# Side-chain swaps in a minibinder against ribosomal protein bS20

A lone tyrosine sits in the binding site on the target, the bacterial small ribosomal subunit protein bS20. Leucines and isoleucines lie beside it, and arginines and lysines line much of the surrounding helical surface.

Target sequence: MPHTRSAKKRMRKSREARLRNRSAKSAMKTAIKKVLAASSPEEAMEALRRATSVIDRTAKKGIIHKNTAARYKSRLARIVQNVARA

Starting minibinder, 68 residues: SLAERRRRIRRRYRRDVAAIRRRARRKLRRLRRSGGATQADYFAVEFLGDRASGEAYDAKEDALDALD

A model of the two together, with the target as the first chain:
Amino acid sequence: MPHTRSAKKRMRKSREARLRNRSAKSAMKTAIKKVLAASSPEEAMEALRRATSVIDRTAKKGIIHKNTAARYKSRLARIVQNVARA
Amino acid sequence: SLAERRRRIRRRYRRDVAAIRRRARRKLRRLRRSGGATQADYFAVEFLGDRASGEAYDAKEDALDALD
């Protein structure tokens, strides 16, 4: 139960961060879906470049853990490599 | 009481996350059985499950905030 000014400030900051994070997460989802939906090597590589940028920014803001960001980038890069090789 | 309401909200959250995880596991099993699933198919299931869990967490926090 938050009774101190420090605890109340932390709750308000957490709520505000949660609202801001929803927009960033939505942008990341959209960018990732474009990689998954790409049908040509050229389209996939461009979508990967954009998704990598969005994922990196999201991680820099602390919205996702750096390990999560690395895993997403690694898996997406592998997916794109398979599209290029097919 | 407020304490009871908070416990109910947190219990619902845990139930929701468990259900999301079960659904993701079922989708992964179906993909494995299909024989034609790609790495993109597996990633999509896992990513969307992660998103749903995050949304459940945000909903739990919103509900707790509304009690204050």

The binder meets the target with its second helix. Near one end, binder Phe43 and Phe47 lie against that tyrosine, Tyr72, and its neighbours, while binder Glu46 and Asp50 pair with target Arg75 and Arg71. Near the other end, several acidic binder residues gather around target Arg18.

All structures and outcomes here are computed rather than measured, with each change in binding reflecting how a structure prediction model rates the variant's interface. Each variant is made from, and compared with, the best design so far, called the reference.

## A40M/F43M/R51Y

Against the target, the A40M/F43M/R51Y variant is predicted to perform worse than the reference, here the starting design. Binder Phe43 lies among target Ile32, Leu36, Tyr72, Arg75, Leu76 and Ile79, whereas its methionine replacement reaches only Arg78 and Ile79. Binder Met40 adds target Val83, and binder Tyr51 spreads over target Met28, Lys29, Ile32 and Tyr72.

The binder shifts, losing the salt bridge from its Glu46 and the hydrogen bond from its Asp50. The new packing may not repay these losses, but no single swap can be blamed, and none is kept.

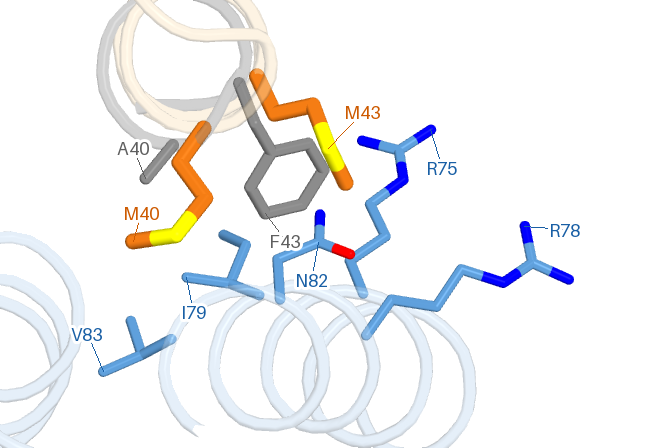
F43M and A40M near target Arg75, Arg78, Ile79, Asn82 and Val83, with the old binder laid onto the new pose, old side chains in gray, new ones in orange and target residues in blue. Only one of the repeated predictions is pictured each time, with dashes for its possible hydrogen bonds; the text follows the consensus of the predictions, so the two can differ.

## F43L/D68L

Benchmarked against the reference, the F43L/D68L variant ranks lower for predicted binding. Leucine keeps binder position 43 hydrophobic but offers less surface than the phenyl ring. Asp68, in the binder's terminal loop, only grazes target Met11, so the lost ring is the likelier cause. The model cannot place this variant reliably, and both swaps are dropped.

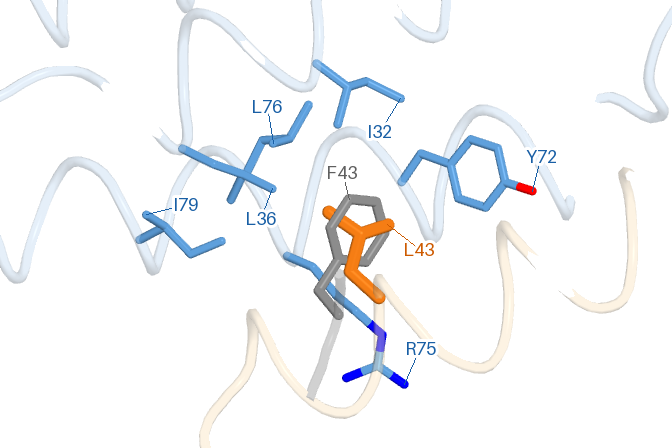
F43L among target Ile32, Leu36, Tyr72, Arg75, Leu76 and Ile79.

## D62N

Grafting D62N onto the reference loosens its modelled grip on the target. Asp62, late in the binder's second helix, forms a salt bridge with target Arg18. Asparagine has nearly the same shape without the charge, which suggests that the charge matters, although the variant's own contacts are uncertain. The aspartate stays.

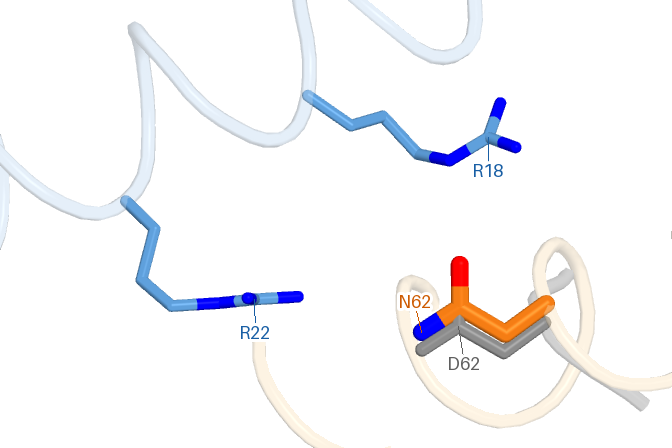
D62N beside target Arg18 and Arg22.

## E46D/E61R/D62P

According to the prediction, the E46D/E61R/D62P variant binds the target far worse than the reference. No dependable pose emerges, but each swap has a plausible cost. Binder Asp46 has less reach toward target Arg75, and binder Arg61 brings positive charge to a position touching target Arg18. Proline at 62 removes a salt-bridging acid and can distort the binder's helix. All are discarded.

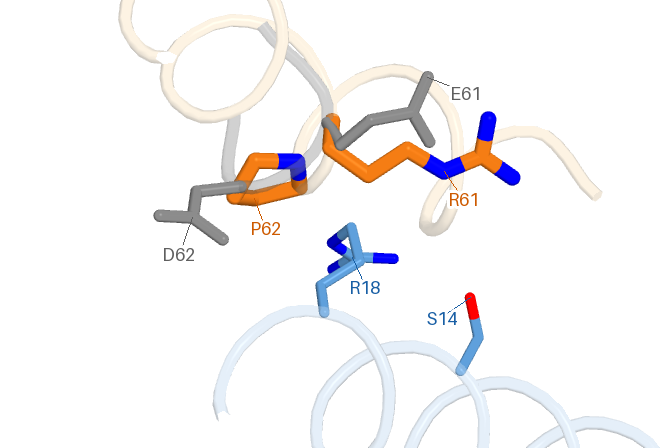
E61R and D62P near target Ser14 and Arg18.

## F43Y

The F43Y variant is predicted to perform far worse against the target than the reference. The swap adds only a hydroxyl to the binder ring that nestles among target Ile32, Leu36, Leu76 and Ile79. The new ring's position is unresolved, but this patch probably has neither room for the hydroxyl nor a suitable hydrogen-bond partner. Phenylalanine is retained.

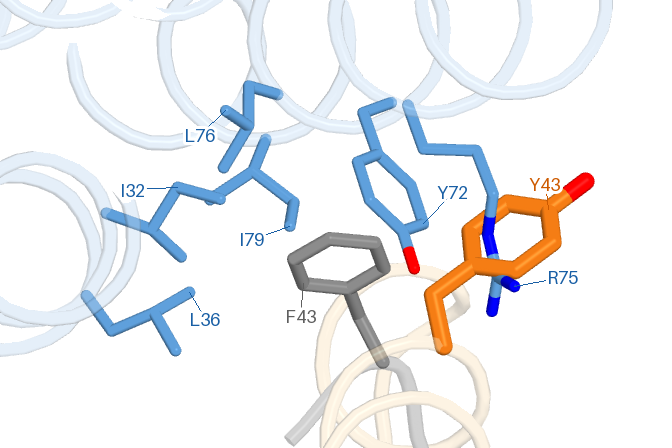
F43Y laid onto the earlier design's pose, with target Ile32, Leu36, Tyr72, Leu76 and Ile79.

## Q39M/A40E/R51M

Compared with the reference, the Q39M/A40E/R51M variant ranks far lower for computed binding. In the reference, binder Gln39, Ala40 and Arg51 rest on target Arg78, Ile79 and Lys29, respectively. Glutamate would put a charge against the isoleucine, and methionine cannot reproduce the hydrogen bond from Arg51 to the backbone of target Lys25. Either could hurt, though there is no trustworthy structure to consult. The reference stands.

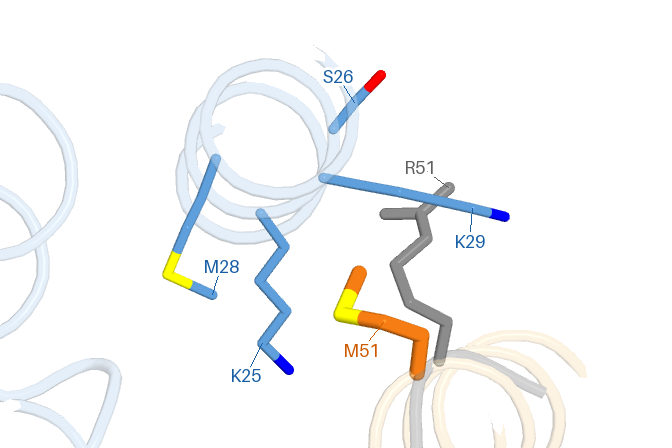
R51M beside target Lys25, Ser26, Met28 and Lys29.

## Y42H/D62E

Adding Y42H/D62E to the reference weakens its predicted hold on the target. Binder Tyr42 only brushes target Arg75, while binder Asp62 pairs with target Arg18. Glutamate preserves the charge, so its extra length may be unwelcome, or the tyrosine may matter in a way its contacts do not show. The variant's placement is uncertain, and neither swap is kept.

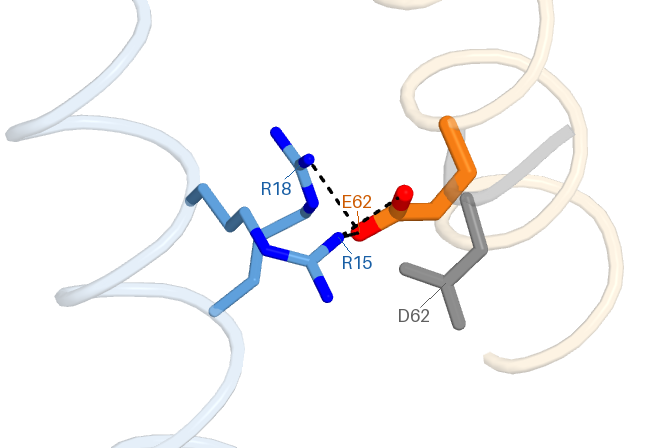
D62E near target Arg15 and Arg18.

## R6M/Q39D

The prediction has the R6M/Q39D variant binding the target better than the reference. Where binder Gln39 simply leans on target Arg78, Asp39 forms a salt bridge with it and a hydrogen bond to target Asn82. Farther along the helix, binder Glu61 gains a salt bridge with target Arg18.

Position 6, in the binder's first helix, makes no lasting target contact before or after. The new acid is therefore the likelier source of the gain, though it is not tested alone. Both swaps enter the new reference.

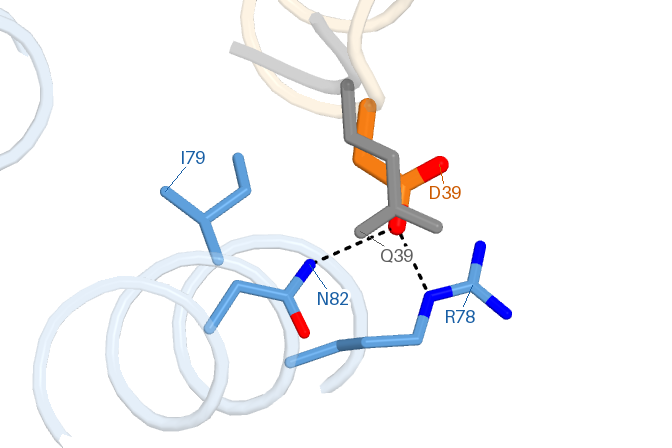
Q39D with target Arg78, Ile79 and Asn82.

## E61L

Against the target, the E61L variant is expected to perform about on par with the reference. Binder Leu61 still lies against target Arg18 but gives up the glutamate's salt bridge. That bridge seems dispensable, perhaps because other binder acids already engage the same arginine. With no clear gain, the swap is not adopted.

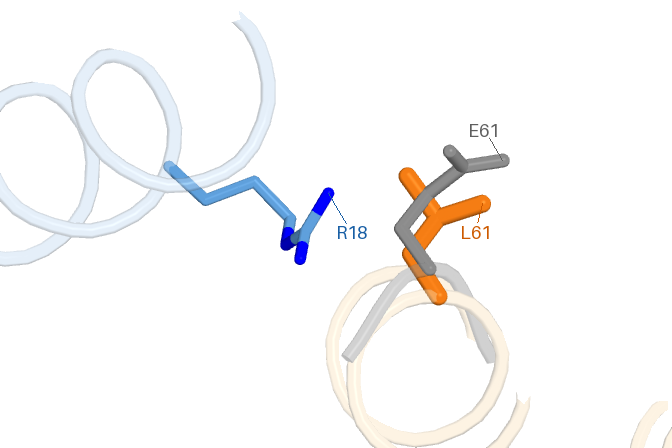
E61L beside target Arg18.

## F43E/D58Q/E61Q

Benchmarked against the reference, the F43E/D58Q/E61Q variant ranks far lower for predicted binding. Glutamate at binder position 43 would drive a charge into the hydrophobic patch. The glutamines also neutralize binder Asp58 and Glu61, which pair with target Lys25 and Arg18 in the reference. These costs are inferred, since the model settles on no clear arrangement, and the variant is set aside.

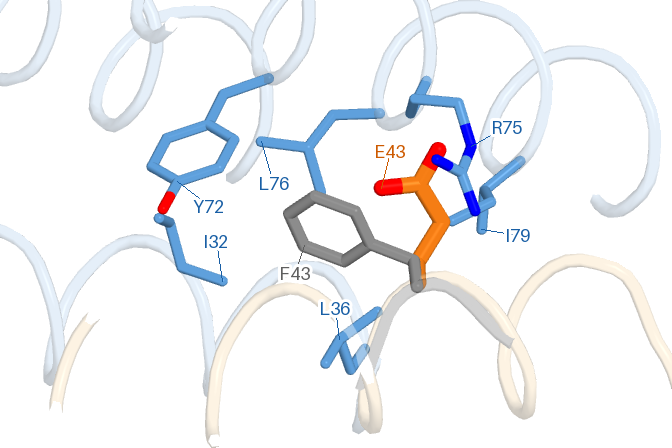
F43E laid onto the earlier design's pose, among target Ile32, Leu36, Tyr72, Arg75, Leu76 and Ile79.

## A40I/D58I/D62Y

Grafting A40I/D58I/D62Y onto the reference greatly loosens its computed grip. The binder loses Asp58, which pairs with target Lys25, and Asp62, which now bridges target Arg18 and Arg22. Isoleucine may also be too bulky where binder Ala40 meets target Ile79. The new contacts cannot be read with confidence, and nothing is carried forward.

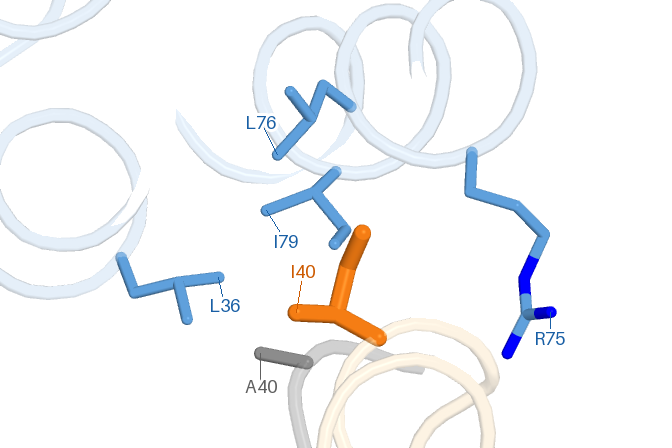
A40I laid onto the earlier design's pose, near target Leu36, Arg75, Leu76 and Ile79.

## R51Y

According to the prediction, the R51Y variant binds the target far better than the reference. Arg51, midway along the binder's second helix, holds its positive charge close to target Lys29. Tyrosine removes that likely repulsion and lays its ring along target Lys25, Ser26 and Lys29, where the lysines' hydrocarbon stems offer a packing surface. The gain comes despite the loss of the salt bridge from binder Glu61.

The same swap appears in A40M/F43M/R51Y, so that setback probably stems from the accompanying methionines. The R51Y variant becomes the reference.

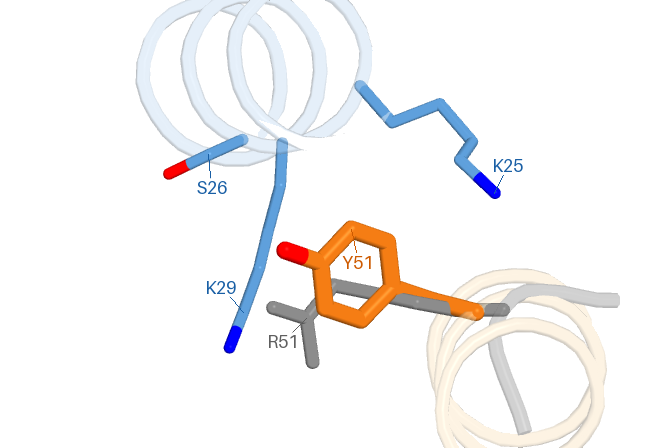
R51Y against target Lys25, Ser26 and Lys29.

## D50E/D58F/D68Q

The D50E/D58F/D68Q variant is predicted to perform better against the target than the reference. By this stage binder Asp50 makes only glancing contact with target Tyr72. The longer Glu50 hydrogen-bonds to that tyrosine and forms a salt bridge with target Arg71. Binder Phe58 trades the aspartate's salt bridges for broad packing across target Arg18, Asn21, Arg22 and Lys25, and binder Gln68 settles against target Met11.

Target Arg22 also loses binder Asp62 as a partner and gains Glu55. Longer reach and added packing may both help, but their shares cannot be separated. All three swaps join the reference.

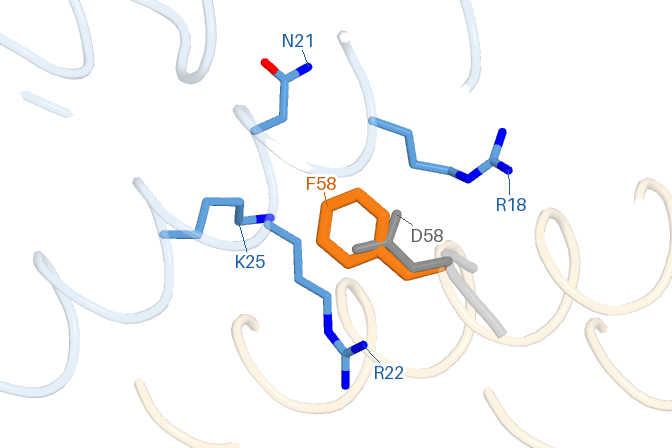
D58F with target Arg18, Asn21, Arg22 and Lys25.

## F43H/E55Y

Set beside the reference, the F43H/E55Y variant ranks far lower for modelled binding. Histidine offers the target's hydrophobic patch a smaller, more polar ring than binder Phe43, and tyrosine at binder position 55 cannot keep the salt bridge to target Arg22. Both are plausible costs, although no reliable pose confirms them. The reference is unchanged.

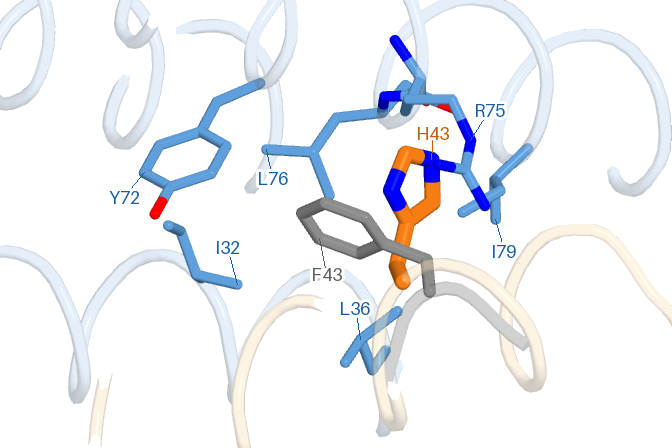
F43H laid onto the earlier design's pose, with target Ile32, Leu36, Tyr72, Leu76 and Ile79.

## F43Q/E46H/E55Q

Introducing F43Q/E46H/E55Q into the reference sharply weakens its predicted grip. The binder gives up its Phe43 ring together with the acids that pair with target Arg75 and Arg22. Losing hydrophobic packing and charge attraction at once may explain why the model finds no convincing fit. These swaps are dropped.

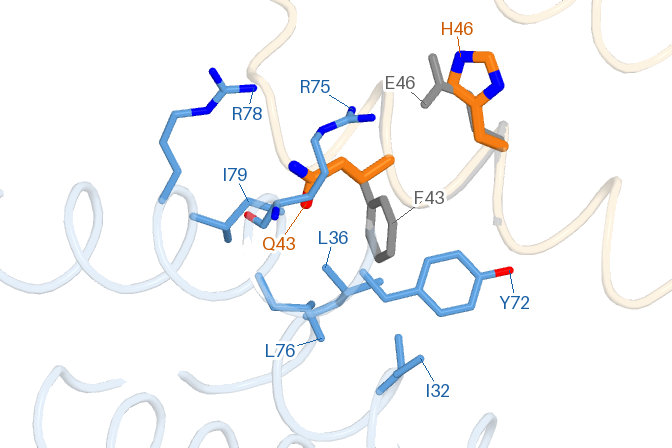
F43Q and E46H laid onto the earlier design's pose, near target Leu36, Tyr72, Arg75, Arg78 and Ile79.

## Y42L/F43Q

In the prediction, the Y42L/F43Q variant binds the target far worse than the reference. Binder Leu42 loses the tyrosine's faint touch on target Arg75. Binder Gln43 keeps only target Ile79 from the phenylalanine's contacts and hydrogen-bonds to target Asn82.

The binder shifts, bringing its Phe47 onto target Arg75 and Leu76 and breaking the salt bridges from its Asp39 and Glu46. As with the Met43 variant, the movement suggests that Phe43 holds the helix in register. Neither swap is retained.

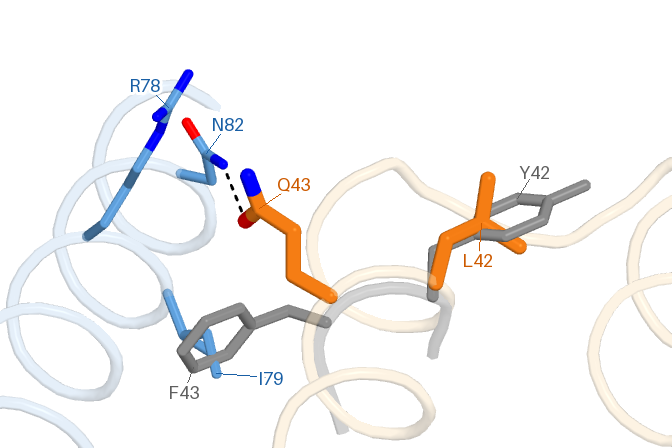
F43Q and Y42L near target Arg78, Ile79 and Asn82, with the old binder laid onto the new pose.

## F58W

Against the target, the F58W variant is predicted to perform far worse than the reference. Binder Trp58 still touches target Arg18 and Arg22 but loses Asn21 and Lys25, while binder Asp62 regains its bridge to Arg22. The larger ring seems to fit this surface less well, though the contacts do not fully explain so large a drop. Phenylalanine stays.

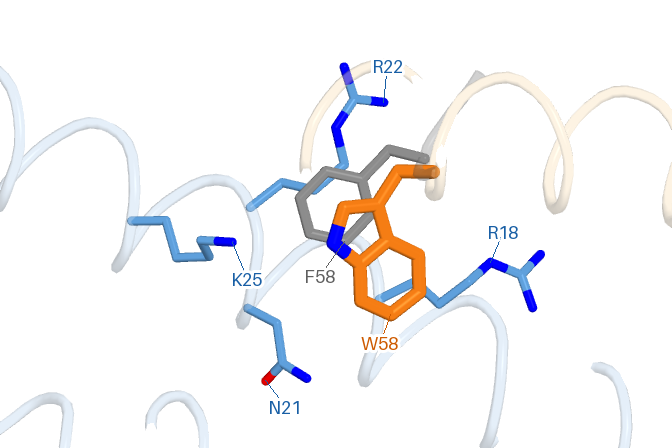
F58W beside target Arg18, Asn21, Arg22 and Lys25.

## F47D

Benchmarked against the reference, the F47D variant ranks far lower for computed binding. Binder Phe47 covers target Lys29, Ile32 and Tyr72, one helical turn from Phe43. The aspartate's contacts are unresolved, but a short, charged side chain probably cannot replace that packing, even beside a lysine. The swap is rejected.

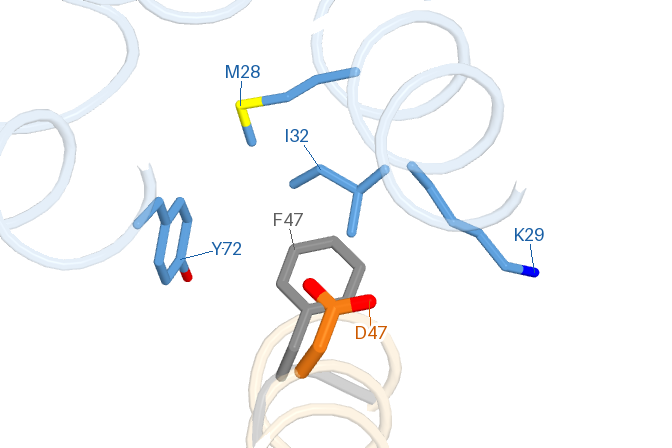
F47D laid onto the earlier design's pose, with target Met28, Lys29, Ile32 and Tyr72.

## E50D/Y51E/Q68D

Grafting E50D/Y51E/Q68D onto the reference greatly loosens its modelled grip on the target. Binder Asp50 loses the salt bridge to target Arg71 and the hydrogen bond to Tyr72, and binder Glu51 merely skims target Lys25, Met28 and Lys29. Binder Asp68 still rests on target Met11, which points to the other two swaps as the main costs. Added contacts from binder Phe43 to target Ile32 and from binder Asp62 to target Arg22 apparently do not compensate, and the reference stands.

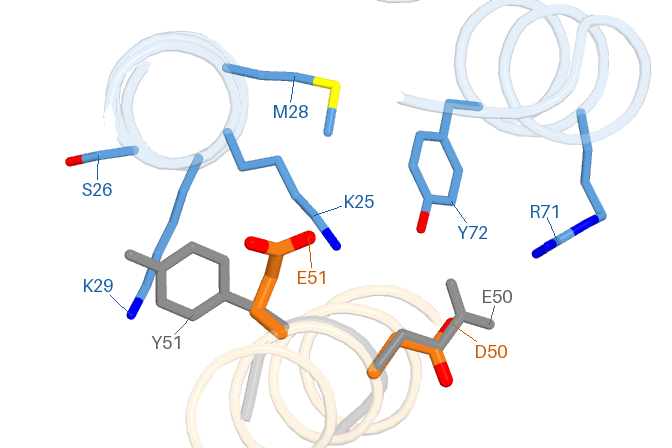
Y51E and E50D with target Lys25, Ser26, Met28, Lys29, Arg71 and Tyr72.

## R6M/Q39D/D50E/R51Y/D58F/D68Q

The best design overall carries R6M/Q39D/D50E/R51Y/D58F/D68Q. It is predicted to bind far better than the starting design, and its interface is modelled with confidence.

Final sequence: SLAERMRRIRRRYRRDVAAIRRRARRKLRRLRRSGGATDADYFAVEFLGEYASGEAYFAKEDALDALQ

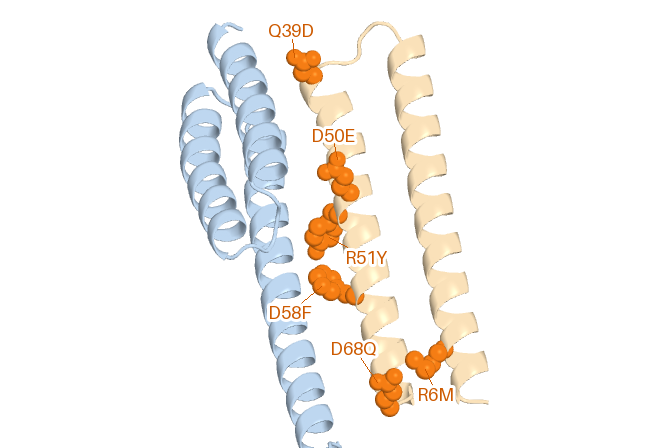
The whole final complex, with the target in pale blue, the binder in pale orange and the side chains that differ from the start as orange spheres.

## What bS20 asks of a binder

The predictions favor a helix that combines aromatic packing with well-placed acids. Binder Phe43 and Phe47 cover the hydrophobic surface around target Ile32, Leu36, Tyr72, Leu76 and Ile79, with a small Ala40 alongside. Every variant that replaces Phe43 ranks lower, although only tyrosine is tested alone. Farther along the binder, tyrosine is favored over arginine at 51, beside target Lys29, and phenylalanine over tryptophan at 58.

Around these rings, binder Asp39, Glu46, Glu50 and Glu55 pair with target Arg78, Arg75, Arg71 and Arg22, respectively, and the longer acid appears to suit position 50. Binder Glu61, Asp62 and Asp65 surround target Arg18, with Asp65 also reaching target Arg15. Within this cluster, position 62 prefers aspartate, whereas 61 tolerates leucine.

The predictions disfavor a positive charge next to target Lys29, extra bulk on the rings at binder positions 43 and 58, and acids in place of the rings at 43, 47 or 51. Basic as this target is, negative charge appears to help where it reaches an arginine without displacing a well-packed aromatic side chain.